# A minibinder against the helical face of Cmr5

An arginine juts from one helix of the target, a turn away from a tyrosine and near a patch of alanines. The target is Cmr5, a protein of the CRISPR type III-B/RAMP module from Bacillota, and the binder is a helical protein of 91 residues.

Target sequence: MKQVCEKENNKTKTEYRALVRSLPSMIQTNGFAAVIAFLYAKRLKNTPHQKVYQTIFDWLKQQGILNSSDKEFIEAVTKQNRDGYKRMTWETMSLLDWLKRFAEGMIEVEPIKRQEAE

Starting binder: MNKKNLSEEEEAEMRFFLLGKIIHFIFADDPSSSEEKRRELEKFINAPIFKSPEVRKKLEDFLDELKENNWSDEEREERGREFIKKIIKEL

Computed backbone of the complex, before any changes:
């Protein structure tokens, strides 16, 4: 029981790290809005996707790019003009770089993962 | 090929991804690549795994409208937002 729960937590953190690492190239290839829609589509059944989706939304609200009253991220994206869309993209790329570093430290602090590999 | 059948959840994910690519196409500030992006959207819509004819028809109509009109960037953005509002209710 305990080992199974700990393995699931490490699996989720590993999935989060992999997701955060993959998103910058997805943005460059498919566009910012396509990535937000991808995260949206998966958010209800995938904790890492929900966390990243919400983190980006909250960040853009804190930066004043999106209104704090916006309820739906995808709709909020469409309210912007081209300059706002470019700002959202640039700010999100910067945030993802930060999240990658955070995820690296979070995973390295949990040695239980090494015990499960045995 | 039996891999052509998507689950209902996978189809929904593809519809949202398509919406995001449409949004990017409307707001992207790269007119020199507009035709390449248009062809990408048409390829994506016409892929055998995408089965929403209502969304396909509306997108095709919108792309035709863009091609036939010489809209300013502001007009394109405004009409693009109107199109997205209409289509998002059908996703």
């Amino acid at each position: 029981m305990k080992q199974v729960c700990e393995k699931e937590n490490n699996k989720t953190k590993t999935e989060y790290r992999a997701l955060v690492r993959s998103l910058p190239s997805m943005i460059q290839t498919n566009g910012f809005a396509a990535v937000i829609a991808f995260l949206y589509a998966k958010r209800l059944k995938n904790t890492p996707h929900q966390k990243v989706y919400q983190t980006i939304f909250d960040w853009l609200k804190q930066q004043g790019i999106l209104n704090s009253s916006d309820k739906e991220f995808i709709e909020a994206v469409t309210k912007q003009n081209r300059d706002g869309y470019k700002r959202m993209t640039w700010e999100t790329m910067s945030l993802l770089d930060w999240l990658k570093r955070f995820a690296e430290g979070m995973i390295e602090v949990e040695p239980i993962k090494r015990q499960e590999a045995e | 090929m039996n891999k052509k059948n998507l689950s209902e959840e996978e189809e929904a994910e593809m519809r949202f991804f398509l919406l995001g690519k449409i949004i990017h196409f409307i707001f992207a500030d790269d007119p020199s690549s507009s035709e390449e992006k248009r062809r990408e959207l048409e390829k994506f819509i016409n892929a055998p795994i995408f089965k929403s004819p209502e969304v396909r028809k509306k997108l095709e109509d919108f792309l035709d409208e863009l091609k036939e009109n010489n809209w300013s960037d502001e007009e394109r953005e405004e009409r693009g937002r109107e199109f997205i509002k209409k289509i998002i209710k059908e996703l």

Every structure and effect on binding here is a computed estimate, not a measurement.

The arginine is the target's Arg82, which faces charged residues on binder helix 4. Binder helix 1 runs from the target's Lys45 across the alanines to its Tyr85. All swaps are in the binder, and each step is compared with the baseline, the best design so far.

## Helix 1 across the alanine patch

Step 1 swaps glycine 20 to tyrosine and glutamate 77 to aspartate, which makes for a worse predicted binder. Gly20 lies close over the target's Ala33, Ala34 and Ala37, while Glu77 forms a salt bridge with its Arg82. The variant cannot be placed reliably. A ring may not fit where glycine sits, though the shortened acid could also matter.

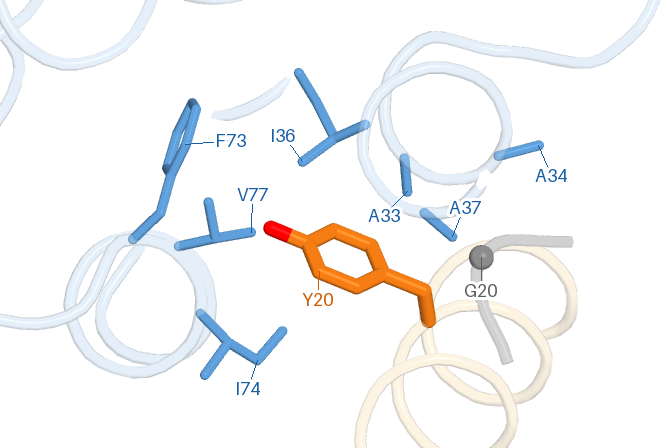
Glycine 20 to tyrosine near target Ala33, Ala34 and Ala37, with the old side chain gray, the new one orange and target residues blue. In every panel, a dashed line is a polar contact in that particular model; the description keeps to bonds found in a majority of the models.

Step 2, histidine 24 to phenylalanine with isoleucine 26 to alanine, is expected to yield a looser binder. His24 rests against target Gly31 and Tyr85 and hydrogen-bonds to the tyrosine, whereas Ile26 only grazes target Arg82. Phenylalanine cannot make that bond, a plausible cause, but the new binding geometry is uncertain.

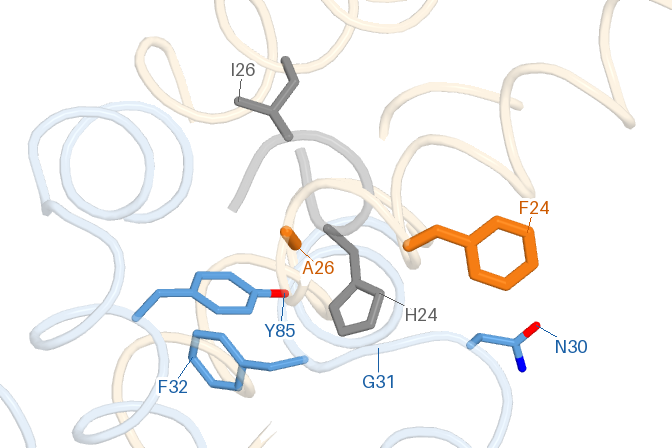
Histidine 24 to phenylalanine and isoleucine 26 to alanine, overlaid on the earlier pose, with target Gly31 and Tyr85.

For step 3, phenylalanine 16 to tyrosine with aspartate 29 to methionine, predicted affinity stays about level. Tyr16 keeps the old ring's contact with target Tyr40 but loses Ala41, and the Met29 backbone gains a hydrogen bond to target Arg82. These changes may offset each other, and neither swap is kept.

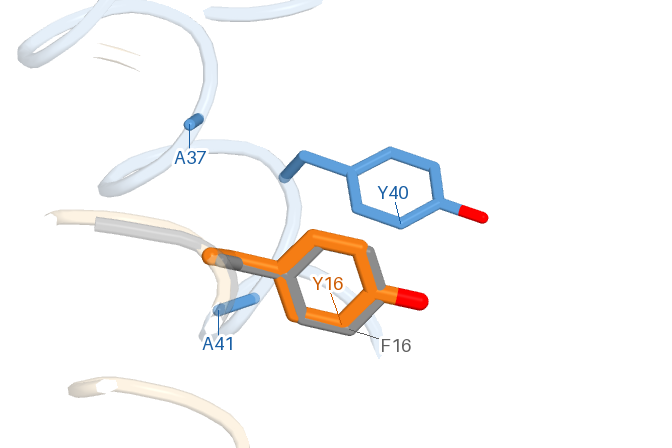
Phenylalanine 16 to tyrosine beside target Ala37, Tyr40 and Ala41.

Step 4 modifies the binder through glutamate 13 to phenylalanine and histidine 24 to tryptophan, and its computed affinity falls. No dependable pose emerges. Phenylalanine cannot replace the salt bridge from Glu13 to target Lys42, and tryptophan may be too bulky beside target Gly31.

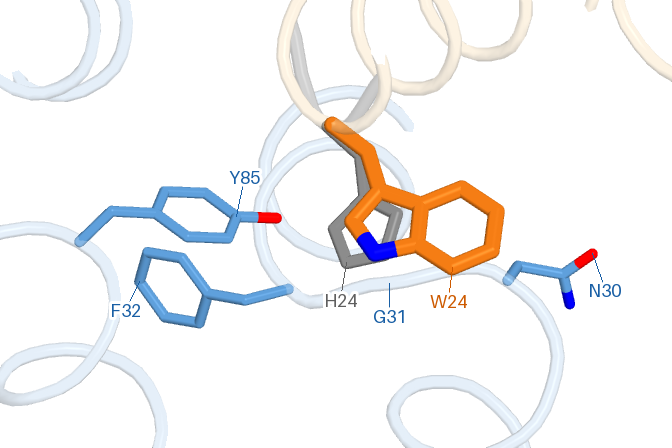
Histidine 24 to tryptophan beside target Asn30, Gly31 and Tyr85.

In step 5, isoleucine 23 to serine and phenylalanine 27 to tyrosine make for a worse modelled binder. In the baseline, Ile23 covers target Ala33 and Thr78, and Phe27 lies against target Thr78 and Tyr85. Adding hydroxyls may spoil this largely nonpolar packing, although the variant's placement is too uncertain to tell.

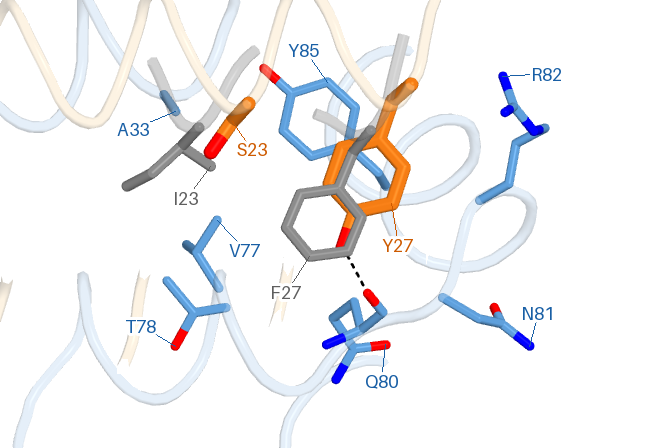
Isoleucine 23 to serine and phenylalanine 27 to tyrosine near target Ala33, Thr78 and Tyr85.

## The flank by target Glu72 and Tyr40

Step 6 applies aspartate 29 to glycine and isoleucine 88 to arginine, yielding a far tighter predicted binder. Ile88, on helix 4, has no lasting target contact, but Arg88 reaches target Glu72 to form a salt bridge. Loop position 29 only brushes target Arg82 before and after. Binder Phe27 also gains target Gln80, while Glu77 stops packing against Arg82. The new charge pair is a likely contributor, but it is not tested alone. Both swaps enter the baseline.

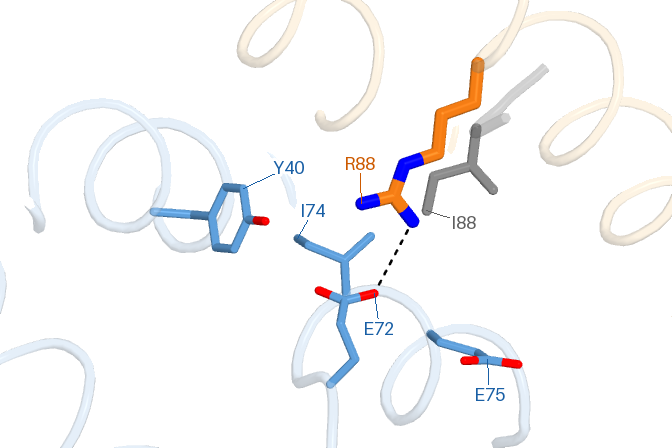
Isoleucine 88 to arginine near target Glu72, Ile74 and Glu75.

For step 7, phenylalanine 16 to isoleucine with proline 48 to glycine, computed affinity rises sharply. In this baseline Phe16 leans only on target Tyr40, whereas Ile16 settles against target Ala37 and Ala41. A compact, branched side chain may suit these small methyl groups better than a ring. Loop position 48 makes no persistent contact, though it could act through the fold. Both swaps are carried forward.

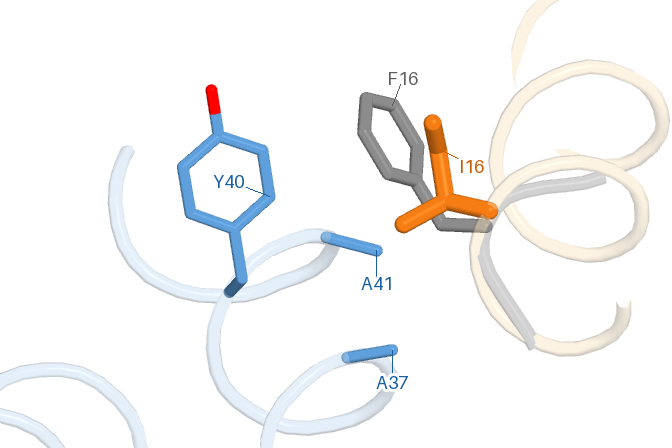
Phenylalanine 16 to isoleucine beside target Ala37, Tyr40 and Ala41.

## Around target Asn30, Arg82 and Tyr85

Step 8 alters helix 1 through lysine 21 to arginine and histidine 24 to aspartate, and predicted affinity falls steeply. The hydrogen bonds to target Asn30 and Tyr85 survive, and Arg21 adds packing against target Asn30 and Ala34, so the contacts do not explain the drop. Partly burying the charge of Asp24 may be costly.

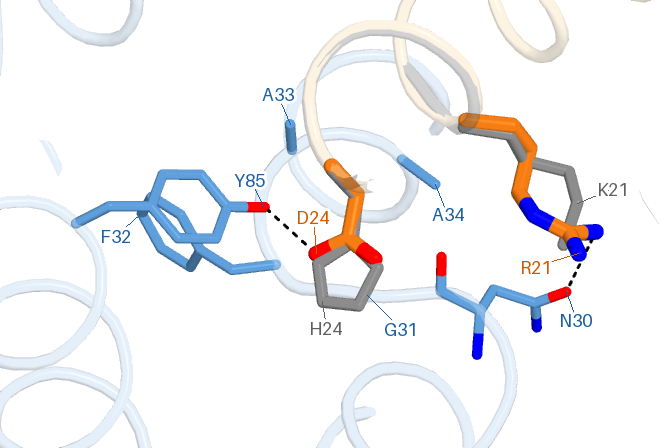
Lysine 21 to arginine and histidine 24 to aspartate near target Asn30, Ala34 and Tyr85.

In step 9, arginine 76 to lysine and glutamate 77 to aspartate make for a much worse predicted binder. Locally the changes look benign: Lys76 eases a like-charge approach to target Arg82, and Asp77 gains a salt bridge to it. Elsewhere, binder Phe27 loses target Gln80, Arg81 loses its bond to the target's Thr78 backbone, and Glu9 no longer lies against target Lys45. The shorter acid may pull the binder out of position.

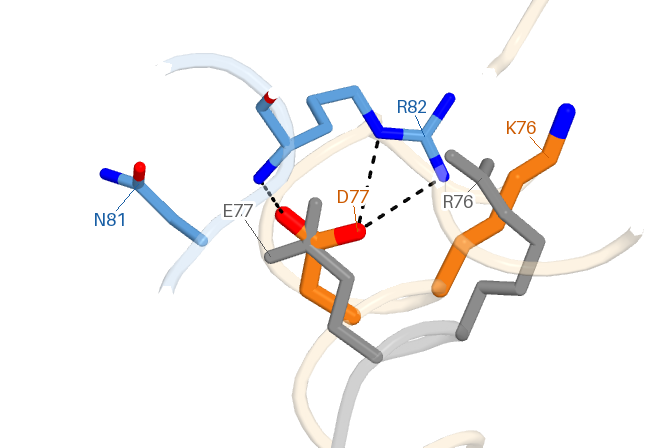
Arginine 76 to lysine and glutamate 77 to aspartate beside target Asn81 and Arg82.

Step 10, alanine 28 to glycine with lysine 37 to leucine, yields a far looser binder in the prediction. The Ala28 methyl sits against target Tyr85, which Gly28 scarcely reaches, and glycine may also fray the end of helix 1. Binder Arg81 and Arg88 lose their packing against target Lys79 and Ile74. Position 37, on helix 2, stays off the interface but cannot be ruled out.

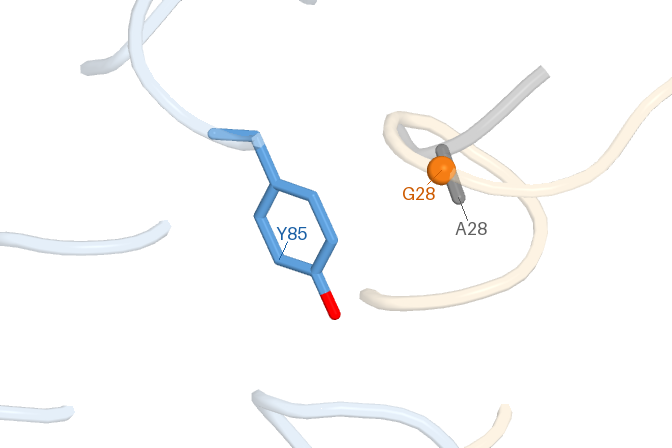
Alanine 28 to glycine beside target Tyr85.

For step 11, glutamate 13 to glycine with arginine 76 to phenylalanine, modelled affinity falls a long way. Gly13 gives up the salt bridge to target Lys42 and most of the contact with Ala41, and binder Glu9 loses its bridge to target Lys45. Phe76 removes a like charge near target Arg82 but finds no partner. Releasing the acidic end of helix 1 seems the likelier cause.

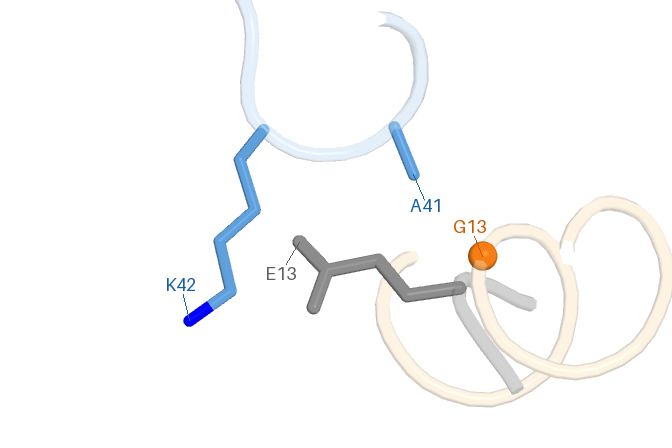
Glutamate 13 to glycine beside target Ala41 and Lys42.

Step 12 changes helix 4 through aspartate 73 to valine and glutamate 77 to aspartate, and expected affinity drops sharply. Val73 forfeits the salt bridge to target Arg82, while Asp77 keeps the glutamate's contacts. Binder Phe27 and Arg81 also lose contacts with target Thr78. Either the missing charge or the shorter reach could be responsible.

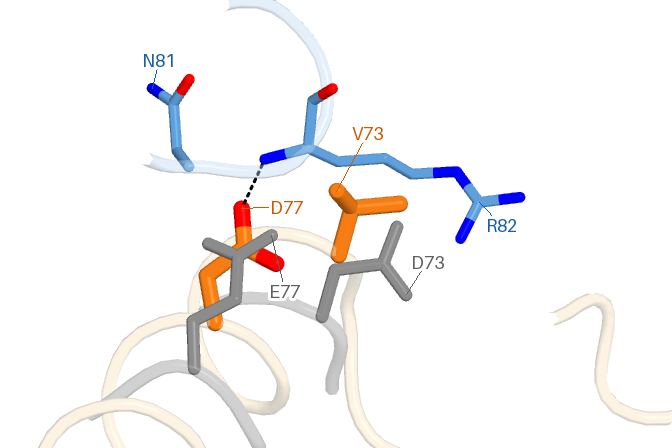
Aspartate 73 to valine and glutamate 77 to aspartate beside target Asn81 and Arg82.

In step 13, lysine 21 to arginine and phenylalanine 27 to methionine make for a far worse computed binder. Met27 keeps target Tyr85 but trades Thr78 and Gln80 for Asn81, so a flexible chain may fill this space less well than a ring. Arg21 retains the bond to target Asn30, yet it also appears in step 8 and may share the blame.

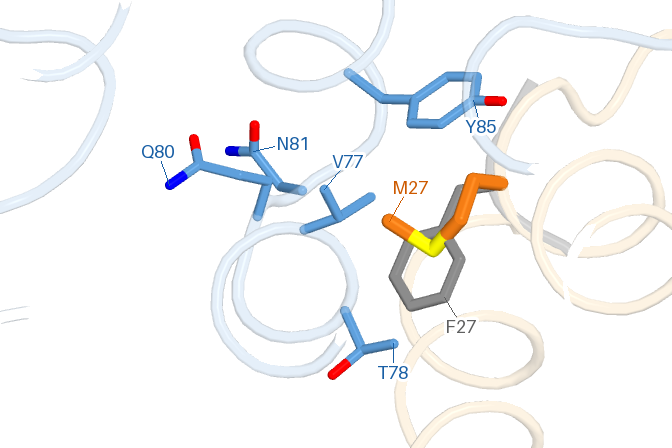
Phenylalanine 27 to methionine among target Thr78, Gln80, Asn81 and Tyr85.

Step 14, alanine 28 to methionine with arginine 76 to lysine, yields a binder predicted to roughly match the baseline. Met28 holds target Tyr85 and extends to Lys86, while Lys76 has no stable contact. Neither is kept. That lysine is tolerated here points toward Asp77 as the trouble in step 9.

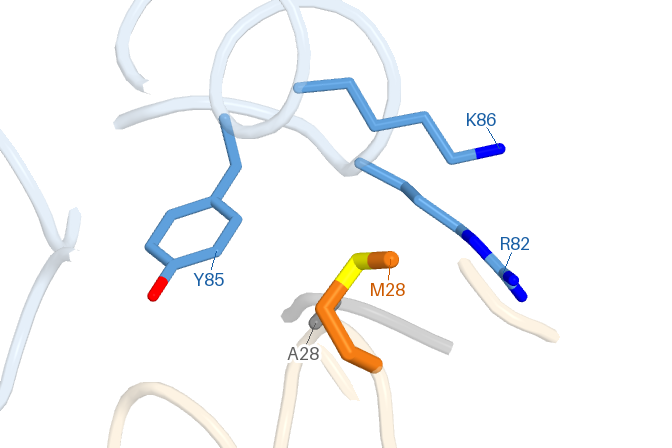
Alanine 28 to methionine near target Arg82, Tyr85 and Lys86.

For step 15, lysine 21 to phenylalanine with phenylalanine 27 to tyrosine, predicted affinity falls heavily. Phe21 touches target Asn30 but loses the hydrogen bond. Tyr27 gains bonds to the target backbone at Thr78 and Gln80, while binder Arg81 and Arg88 slip off target Lys79 and Ile74. The new bonds apparently do not repay the losses.

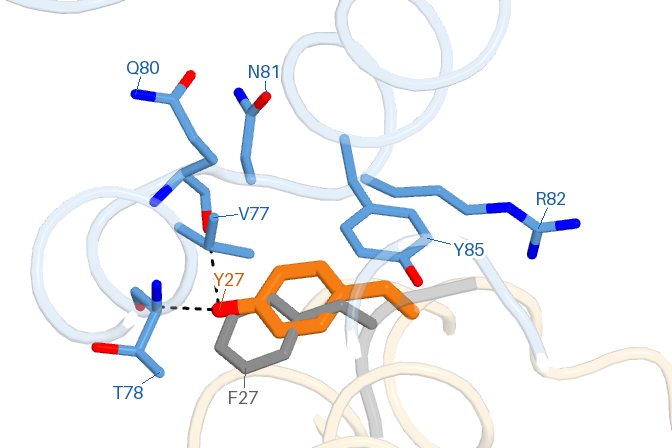
Phenylalanine 27 to tyrosine among target Thr78, Gln80, Asn81 and Tyr85.

## The outer surface and the end of helix 1

Step 16 modifies the binder through glutamate 11 to lysine and alanine 47 to serine, and its modelled affinity rises. Neither position 11 on helix 1 nor loop position 47 steadily touches the target, before or after. Binder Ile16 gains contact with target Tyr40, so the effect may be indirect, but the contacts leave its cause unclear. Both swaps join the baseline.

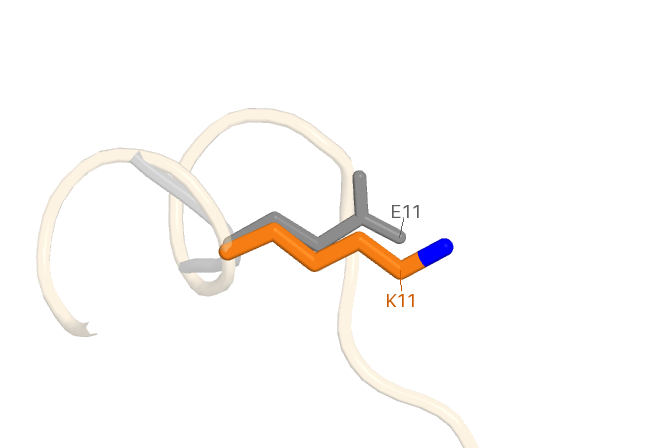
Glutamate 11 to lysine, with no target residue near enough to draw.

In step 17, alanine 28 to isoleucine and glycine 29 to alanine make for an essentially unchanged predicted binder. Ile28 still meets target Tyr85. Ala29 loses the backbone hydrogen bond to target Arg82, while binder Glu77 gains packing there, perhaps in compensation. The baseline stands.

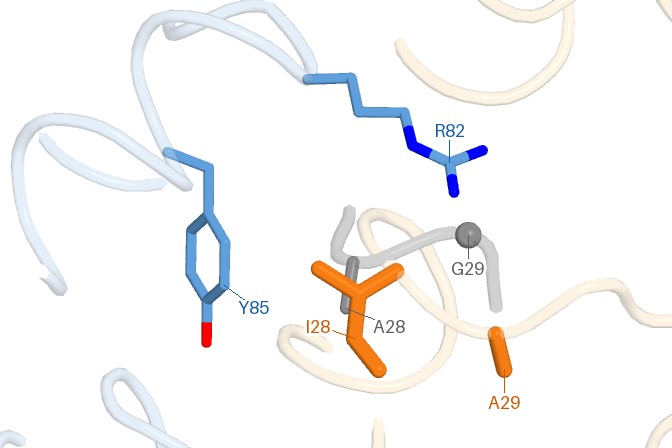
Alanine 28 to isoleucine and glycine 29 to alanine beside target Arg82 and Tyr85.

## The whole interface

The best design comes from step 16. It carries Lys11, Ile16, Gly29, Ser47, Gly48 and Arg88, has a confidently modelled interface, and is predicted to bind far better than the start.

Final binder: MNKKNLSEEEKAEMRIFLLGKIIHFIFAGDPSSSEEKRRELEKFINSGIFKSPEVRKKLEDFLDELKENNWSDEEREERGREFIKKIRKEL

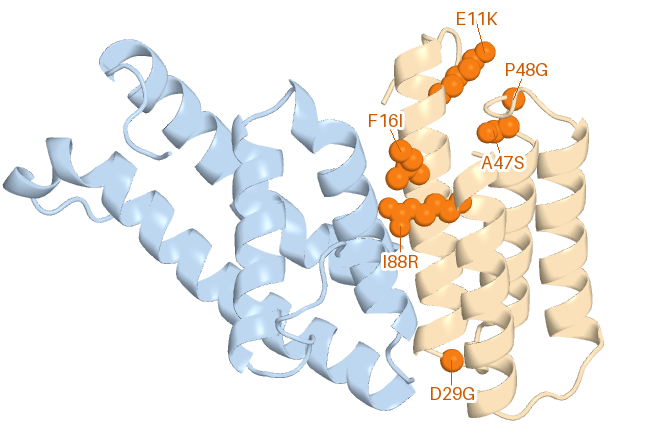
The final complex, with the target pale blue, the binder pale orange and side chains that differ from the start as orange spheres.

Because the swaps come in pairs, preferences at single positions are inferences. On binder helix 1, the predictions favor acids at 9 and 13 for target Lys45 and Lys42, and nonpolar Ile16, Phe17 and Ile23 around a tiny Gly20 over the alanine patch. They favor Lys21 and His24 as hydrogen-bond partners for target Asn30 and Tyr85, phenylalanine at 27, and at least a methyl at 28. On helix 4, they favor Asp73 and Glu77 at target Arg82, Arg81 and Ile84 at target Thr78, and Arg88 opposite target Glu72.

The predictions argue against bulk at binder position 20, replacing Lys21, His24 or Phe27, serine at 23, glycine at 13 or 28, removing the acid at 73, and shortening the one at 77. Extra contacts with target Arg82 are a poor guide on their own, since several variants gain them and are still predicted to bind much more weakly.